User: The target is corrinoid adenosyltransferase from unclassified Elusimicrobiota.

Target sequence: MPNNFKPRLGAGDDGRTDLLGGRRVPKTHARIKLNALLDELSALLGLLKTGLRDRALRTELTATQAALVKASGLIAGLKGDLKPETASLEALIAARSAALKPPKRFVLPGAGEIEALAHLARARTRICEILAWELKAKEPAVYLNRLSDHLFLAALKAAKK

Starting minibinder sequence: SEEIMKEIEELLKKLPKEARELAQILVDSIDKDDERLLKIALRAIKVLGKTGNLKGFAAVYANVADDPDEAEKIVEKLAQ

Structure prediction before any mutation:
């Protein structure tokens, strides 16, 4: 799916954000919705893990689920630091991009069950990222941005086995 | 392999948070009964601690399970 959607940056300055078809809603409602979507994303990653034979990929997704708990806490107002997890993803993305040589063509979801689940998780990740930017939750938003690339590369690695 | 794991755990404590996060992922991803993989991990973590080269460490991680020979070559290259 092409990434043509662009969030409305700055729209949350009055304590509301633009999340529901042009209607502005309270930031508390948006935080609850984002955390529910992060729970769903974690469940999708859990399902994806059940289909992966690759121990390294399963370990990475488990680390991702832990990072999503941190992200959810930050969104809820807890103190924490997600920058180490983001740095780890950036390093992994760089190493895998060099090794796997992503296809030049647009990849359609549904080529296989694992690939389809990975694309679903990527789509959910993008939605979560948009909401995180609207809430000005920078560390979660940056992590989620990297996670969508990481999931794409994880799907490619799994398909080559 | 218990002695190798103790050394790895001590080195992990000394790493900066960014480096520790990825190093922990590598350690968690390998079979602890495979002494060759543990030795590769130990050497890679030592090099990471000396150089701070997270990108190079990620390249070791990307190879260690599927191509230990290549992972060793990468570690040696990074150590220079």

All structures and outcomes discussed here are computed predictions, unverified by measurement.

Is the binder mutant D66L better than the start, worse, or a tie?

Reply: Far worse, by prediction. Binder D66, on helix 4, forms a salt bridge with target K157, and with leucine there the binder has no reliable placement on the target. Leucine cannot pair with a positive charge, so losing the salt bridge is a likely cause. The start remains the working design.

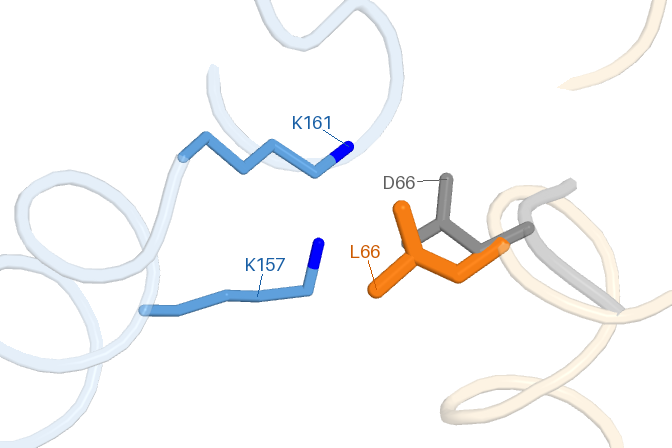
D66L overlaid on the earlier pose near target K157 and K161, with the old side chain gray, the new one orange and target residues blue. The close-ups each come from a single predicted structure, whose polar contacts are dashed; the text follows the consensus of the predictions, so the two can differ.

User: Does A58L favour or disfavour binding?

Reply: It strongly disfavours predicted binding. Binder A58, on helix 4, rests against target A91, whereas the mutant finds no convincing docked position. Two facing alanines let helices approach closely, and leucine probably needs more room than that leaves. A58 stays.

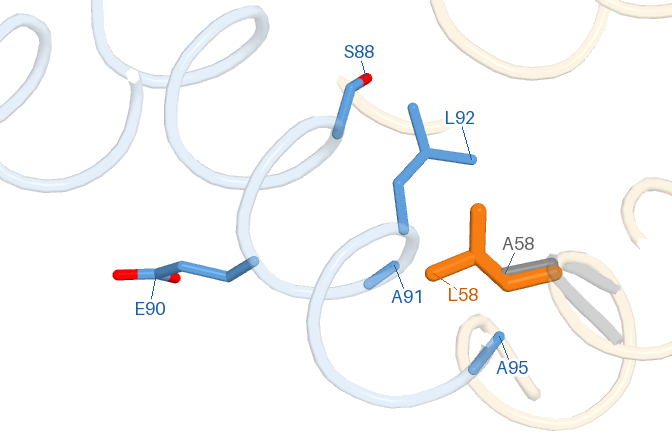
A58L overlaid on the earlier pose, with target S88, A91, L92 and A95.

User: Assume E18L and D31W are introduced together. Is binding predicted to drop?

Reply: Yes, it is predicted to drop sharply. Binder E18, on helix 2, lies against target A87, while binder D31, in a loop, only grazes target R55. The double mutant cannot be placed with confidence, and this comparison cannot divide the blame. Neither mutation is kept.

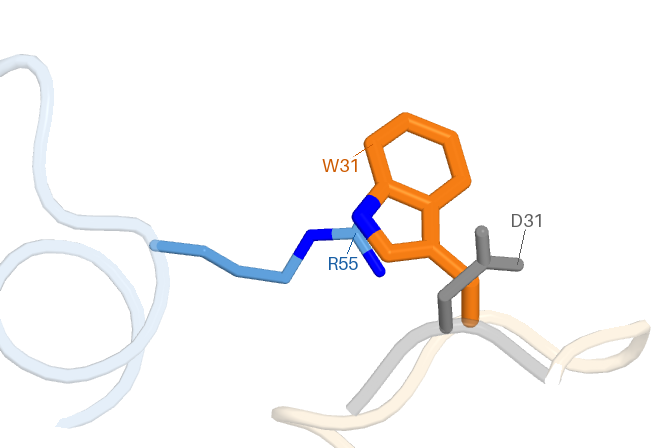
D31W overlaid on the earlier pose, with target R55.

User: Rank E18L alone against the working design: which is expected to bind more strongly?

Reply: The working design, by a wide margin. The contact of binder E18 with target A87 again gives way to an uncertain placement, so E18L is damaging enough without D31W, whose own effect is unknown. Target K83 is nearby, and the site may suit an acidic side chain better than a greasy one. E18 stays.

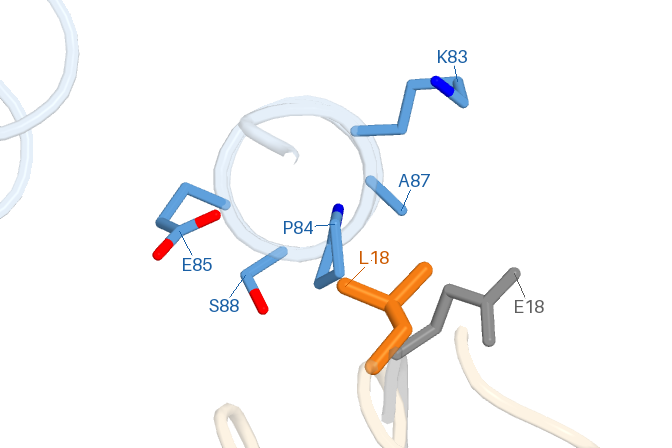
E18L overlaid on the earlier pose, with target K83, P84 and A87.

User: Is binding gained or reduced with E21H?

Reply: Gained, and the predicted gain is large. Binder E21, on helix 2, touches target P84 and E85, putting two negative charges close together. H21 keeps both contacts and also reaches target S88, forming a hydrogen bond. Relief of the repulsion and the new bond probably both help, even though binder E18 loses its contact with target A87. E21H enters the working design.

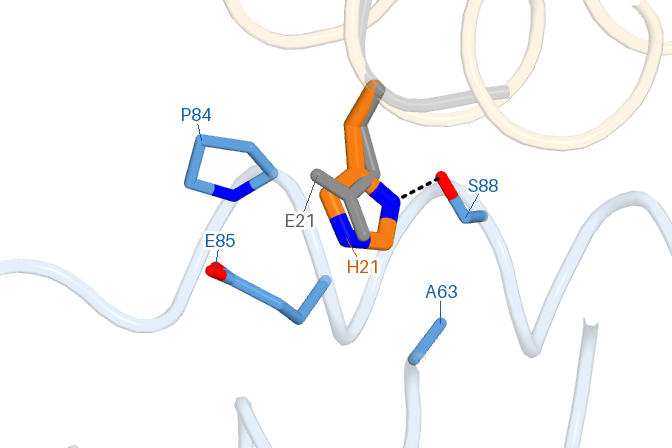
E21H with target A63, P84, E85 and S88.

User: How would you tag A71V: better, worse or tie?

Reply: Worse, with a large predicted loss. Binder position 71 is on helix 5, and neither alanine nor valine there touches the target consistently, so the contacts don't explain the result. The branched valine might disturb the binder's own fold. A71 stays.

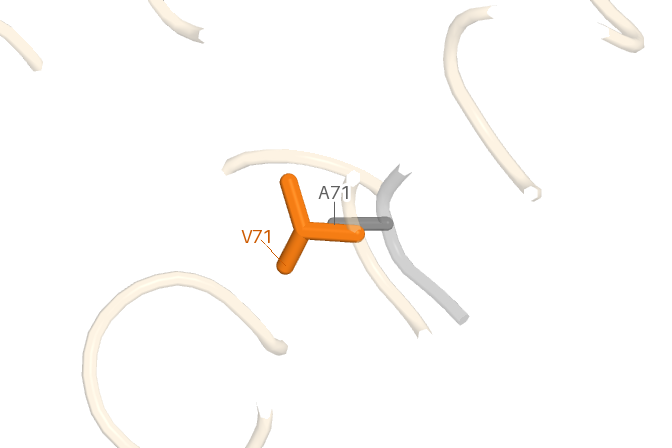
A71V, with no target residue close enough to be drawn.

User: Do K17P and S29A together favour or disfavour binding?

Reply: They favour it in the prediction. Both are on binder helix 2. P17 touches target P84, as K17 does. A29 keeps serine's backbone hydrogen bond to target R55 and its contact with T59, but not that with A56. Elsewhere, binder E18, K55 and A58 gain contacts with target A87, A94 and L92 respectively, while binder L54 leaves target A87 and A91.

Proline often suits the start of a helix and alanine favours helices more than serine, but this mutant cannot credit either separately. Both are carried forward.

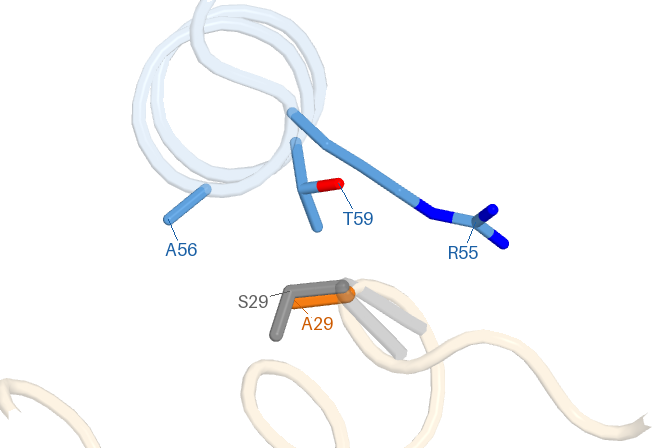
S29A with target R55, A56 and T59.

User: If I30Y is introduced, is binding predicted to drop?

Reply: Yes, it is predicted to drop. Binder I30, in the loop after helix 2, makes a backbone hydrogen bond to target R55. Y30 lacks that bond and only brushes target R55 and A56, suggesting that the large ring shifts the loop. Binder K32 no longer sits near the like charge of R55, but that apparently doesn't compensate. I30 stays.

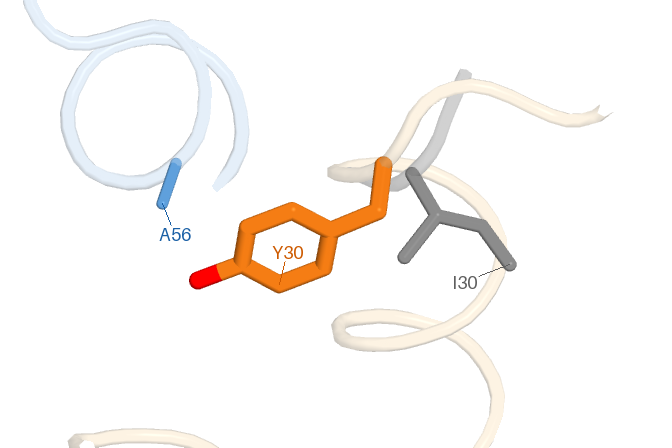
I30Y with target A56.

User: Which appears to bind more strongly, K55F or the working design?

Reply: The working design is predicted to be stronger. Binder K55, on helix 4, leans on target A94. F55 touches both A91 and A94, but binder A58 loses target L92. The rigid ring may make its extra contact at the expense of the close fit between the helices. K55 is retained.

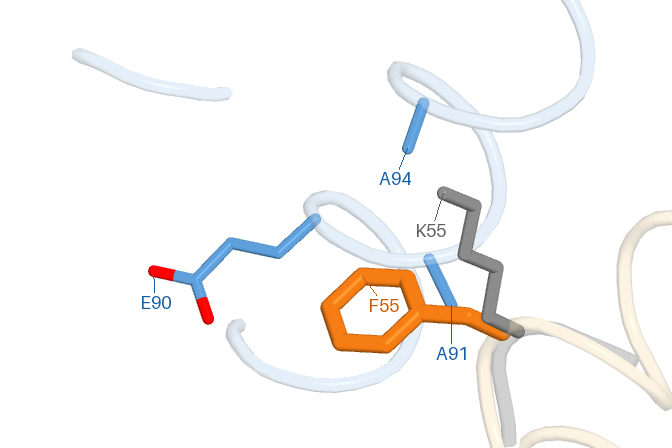
K55F with target E90, A91 and A94.

User: On the current working design, is binding gained or reduced with A58L?

Reply: Predicted binding is greatly reduced. Binder A58 now nestles against target A91 and L92, and L58 exchanges L92 for A95. Binder L22 also loses its packing against target S88, and binder K55 its contact with target A94. With large losses in two backgrounds, leucine seems to wedge the helices out of position. A58 stays.

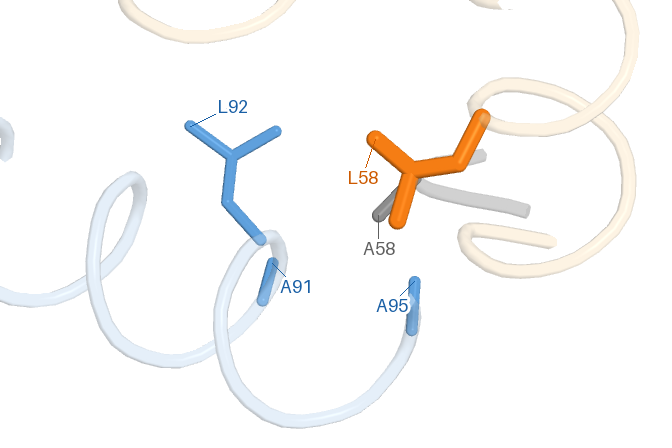
A58L with target A91, L92 and A95.

User: Is E18G better, worse or a tie?

Reply: Worse, as modelled. Binder E18 rests on target P84 and A87, whereas G18 hardly reaches P84 and S88. Binder L54 regains target A87 and A91, but binder K55 loses target A94 and binder A58 loses target L92. Glycine removes the side chain and tends to loosen helices. Since leucine also fares poorly, this position probably benefits from both glutamate's reach and its polarity. E18 stays.

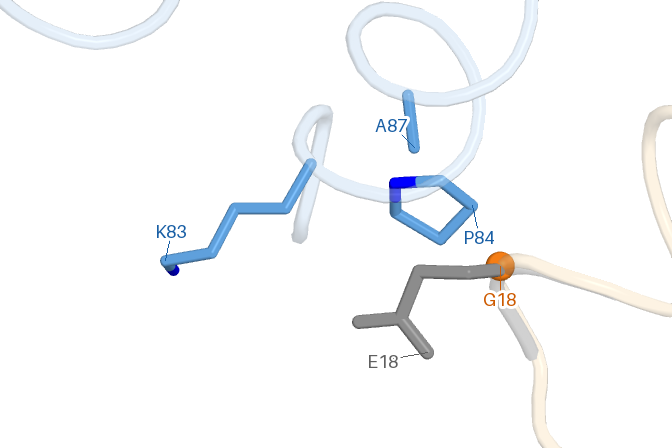
E18G with target K83, P84 and A87.

User: Does A62I favour or disfavour binding?

Reply: It favours predicted binding. Binder A62, on helix 4, makes no lasting contact with the target, while I62 reaches target A95 and R96. Isoleucine likely fills space that alanine leaves empty, meeting a methyl group and the nonpolar stretch of the arginine. The gain comes despite binder D66 now lying near the like charge of target D54. A62I joins the working design.

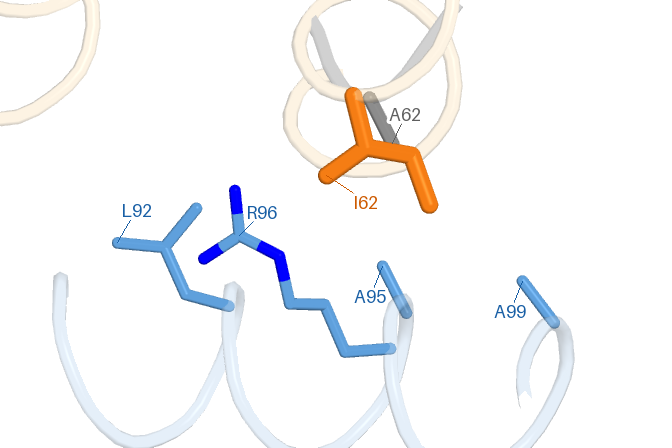
A62I with target L92, A95, R96 and A99.

User: Suppose I30V is introduced. Is binding predicted to drop?

Reply: No, it is predicted to stay about level. Binder V30 preserves the backbone hydrogen bond that I30 makes to target R55. Taken with the tyrosine mutant, this suggests that the position mainly needs to hold the loop backbone in place, which either branched side chain can do. The working design keeps I30.

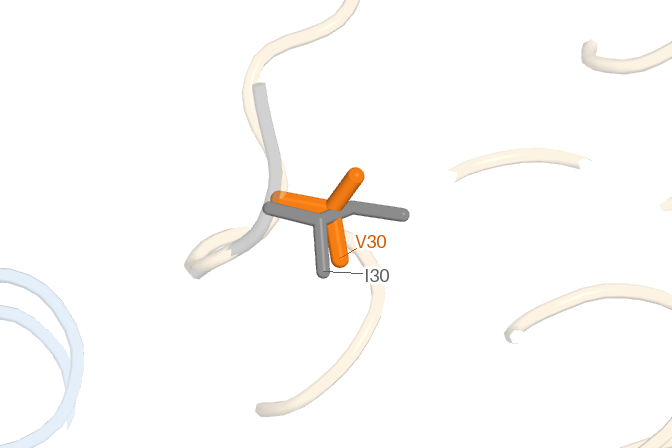
I30V, with no target residue near enough to be shown.

User: How does L22W rank against the working design?

Reply: The working design is expected to bind far more strongly. Binder L22, on helix 2, fits against target S88 and L92 and makes a backbone hydrogen bond to S88. W22 still touches both, but that bond disappears, as does the one from binder H21 to S88. Binder K55 and A58 also lose target A94 and L92 respectively. Tryptophan is probably too bulky here, unsettling both contacting helices. L22 stays.

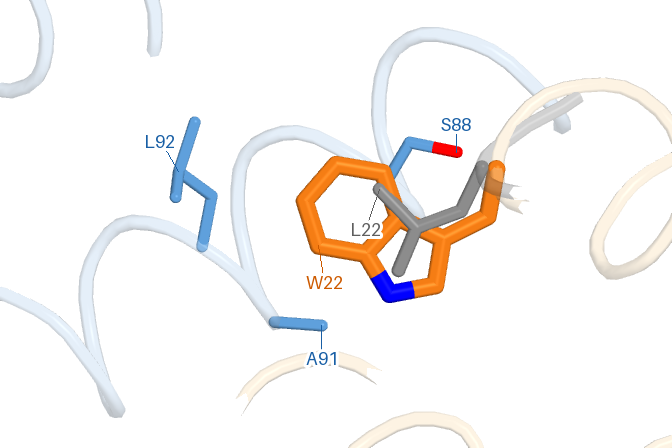
L22W with target S88, A91 and L92.

User: Is binding gained or reduced with P17K?

Reply: Neither; predicted binding is essentially unchanged. Proline and lysine at binder position 17 both touch target P84, and binder A29 picks up target A56 in the mutant. Because undoing K17P makes little difference, S29A probably accounts for their joint gain, although the background now includes I62. P17 stays.

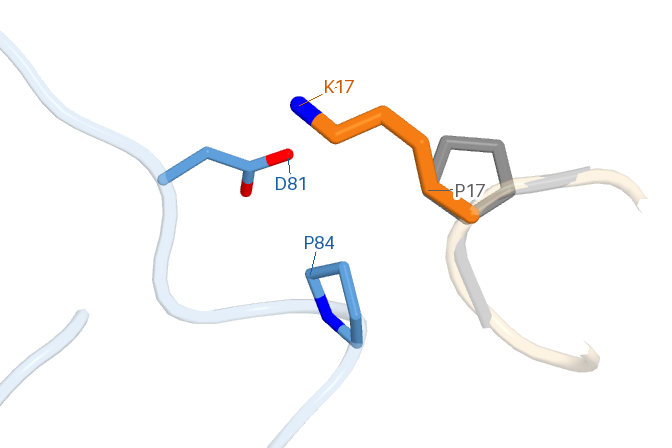
P17K with target D81 and P84.

User: Which design is best overall, and what does this target want from a binder?

Reply: The best carries K17P, E21H, S29A and A62I. It is predicted to bind far better than the start, with a confidently modelled interface.

Final sequence: SEEIMKEIEELLKKLPPEARHLAQILVDAIDKDDERLLKIALRAIKVLGKTGNLKGFAAVYINVADDPDEAEKIVEKLAQ

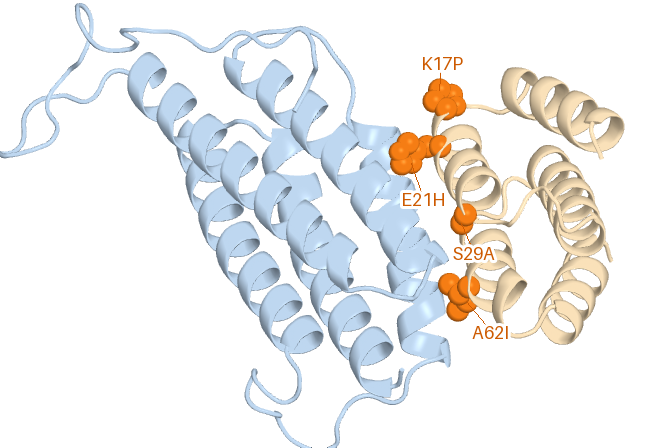
The final complex, with the target pale blue, the binder pale orange and side chains that differ from the start as orange spheres.

The predictions favour binder helices 2 and 4 fitting closely against the target helix that runs through P84, S88, L92 and R96. On helix 2, they favour a medium-sized hydrophobic L22 against target S88 and L92, and a hydrogen-bonding H21 that reaches S88 without repelling E85. Binder position 18 prefers glutamate to leucine or glycine, 29 probably prefers alanine, and 17 accepts proline or lysine. In the following loop, isoleucine or valine at 30 preserves the backbone bond to target R55.

On helix 4, they favour a small A58 facing target A91 and L92, a larger hydrophobic I62 reaching A95 and R96, a flexible K55 beside A94, and an acidic D66 pairing with K157 and K161. Binder Y61 hydrogen-bonds to target E60 and the backbone of A56, and binder I25 and L54 touch target A63 and A87 respectively, though no mutant tests these positions.

The predictions argue against an acid at binder position 21, losing the acid at 18 or 66, and extra bulk at 22, 30, 55 or 58. Valine at 71 is also disfavoured, despite lying away from the interface. Added size appears to help where there is a gap to fill, and to hurt where the helices already meet.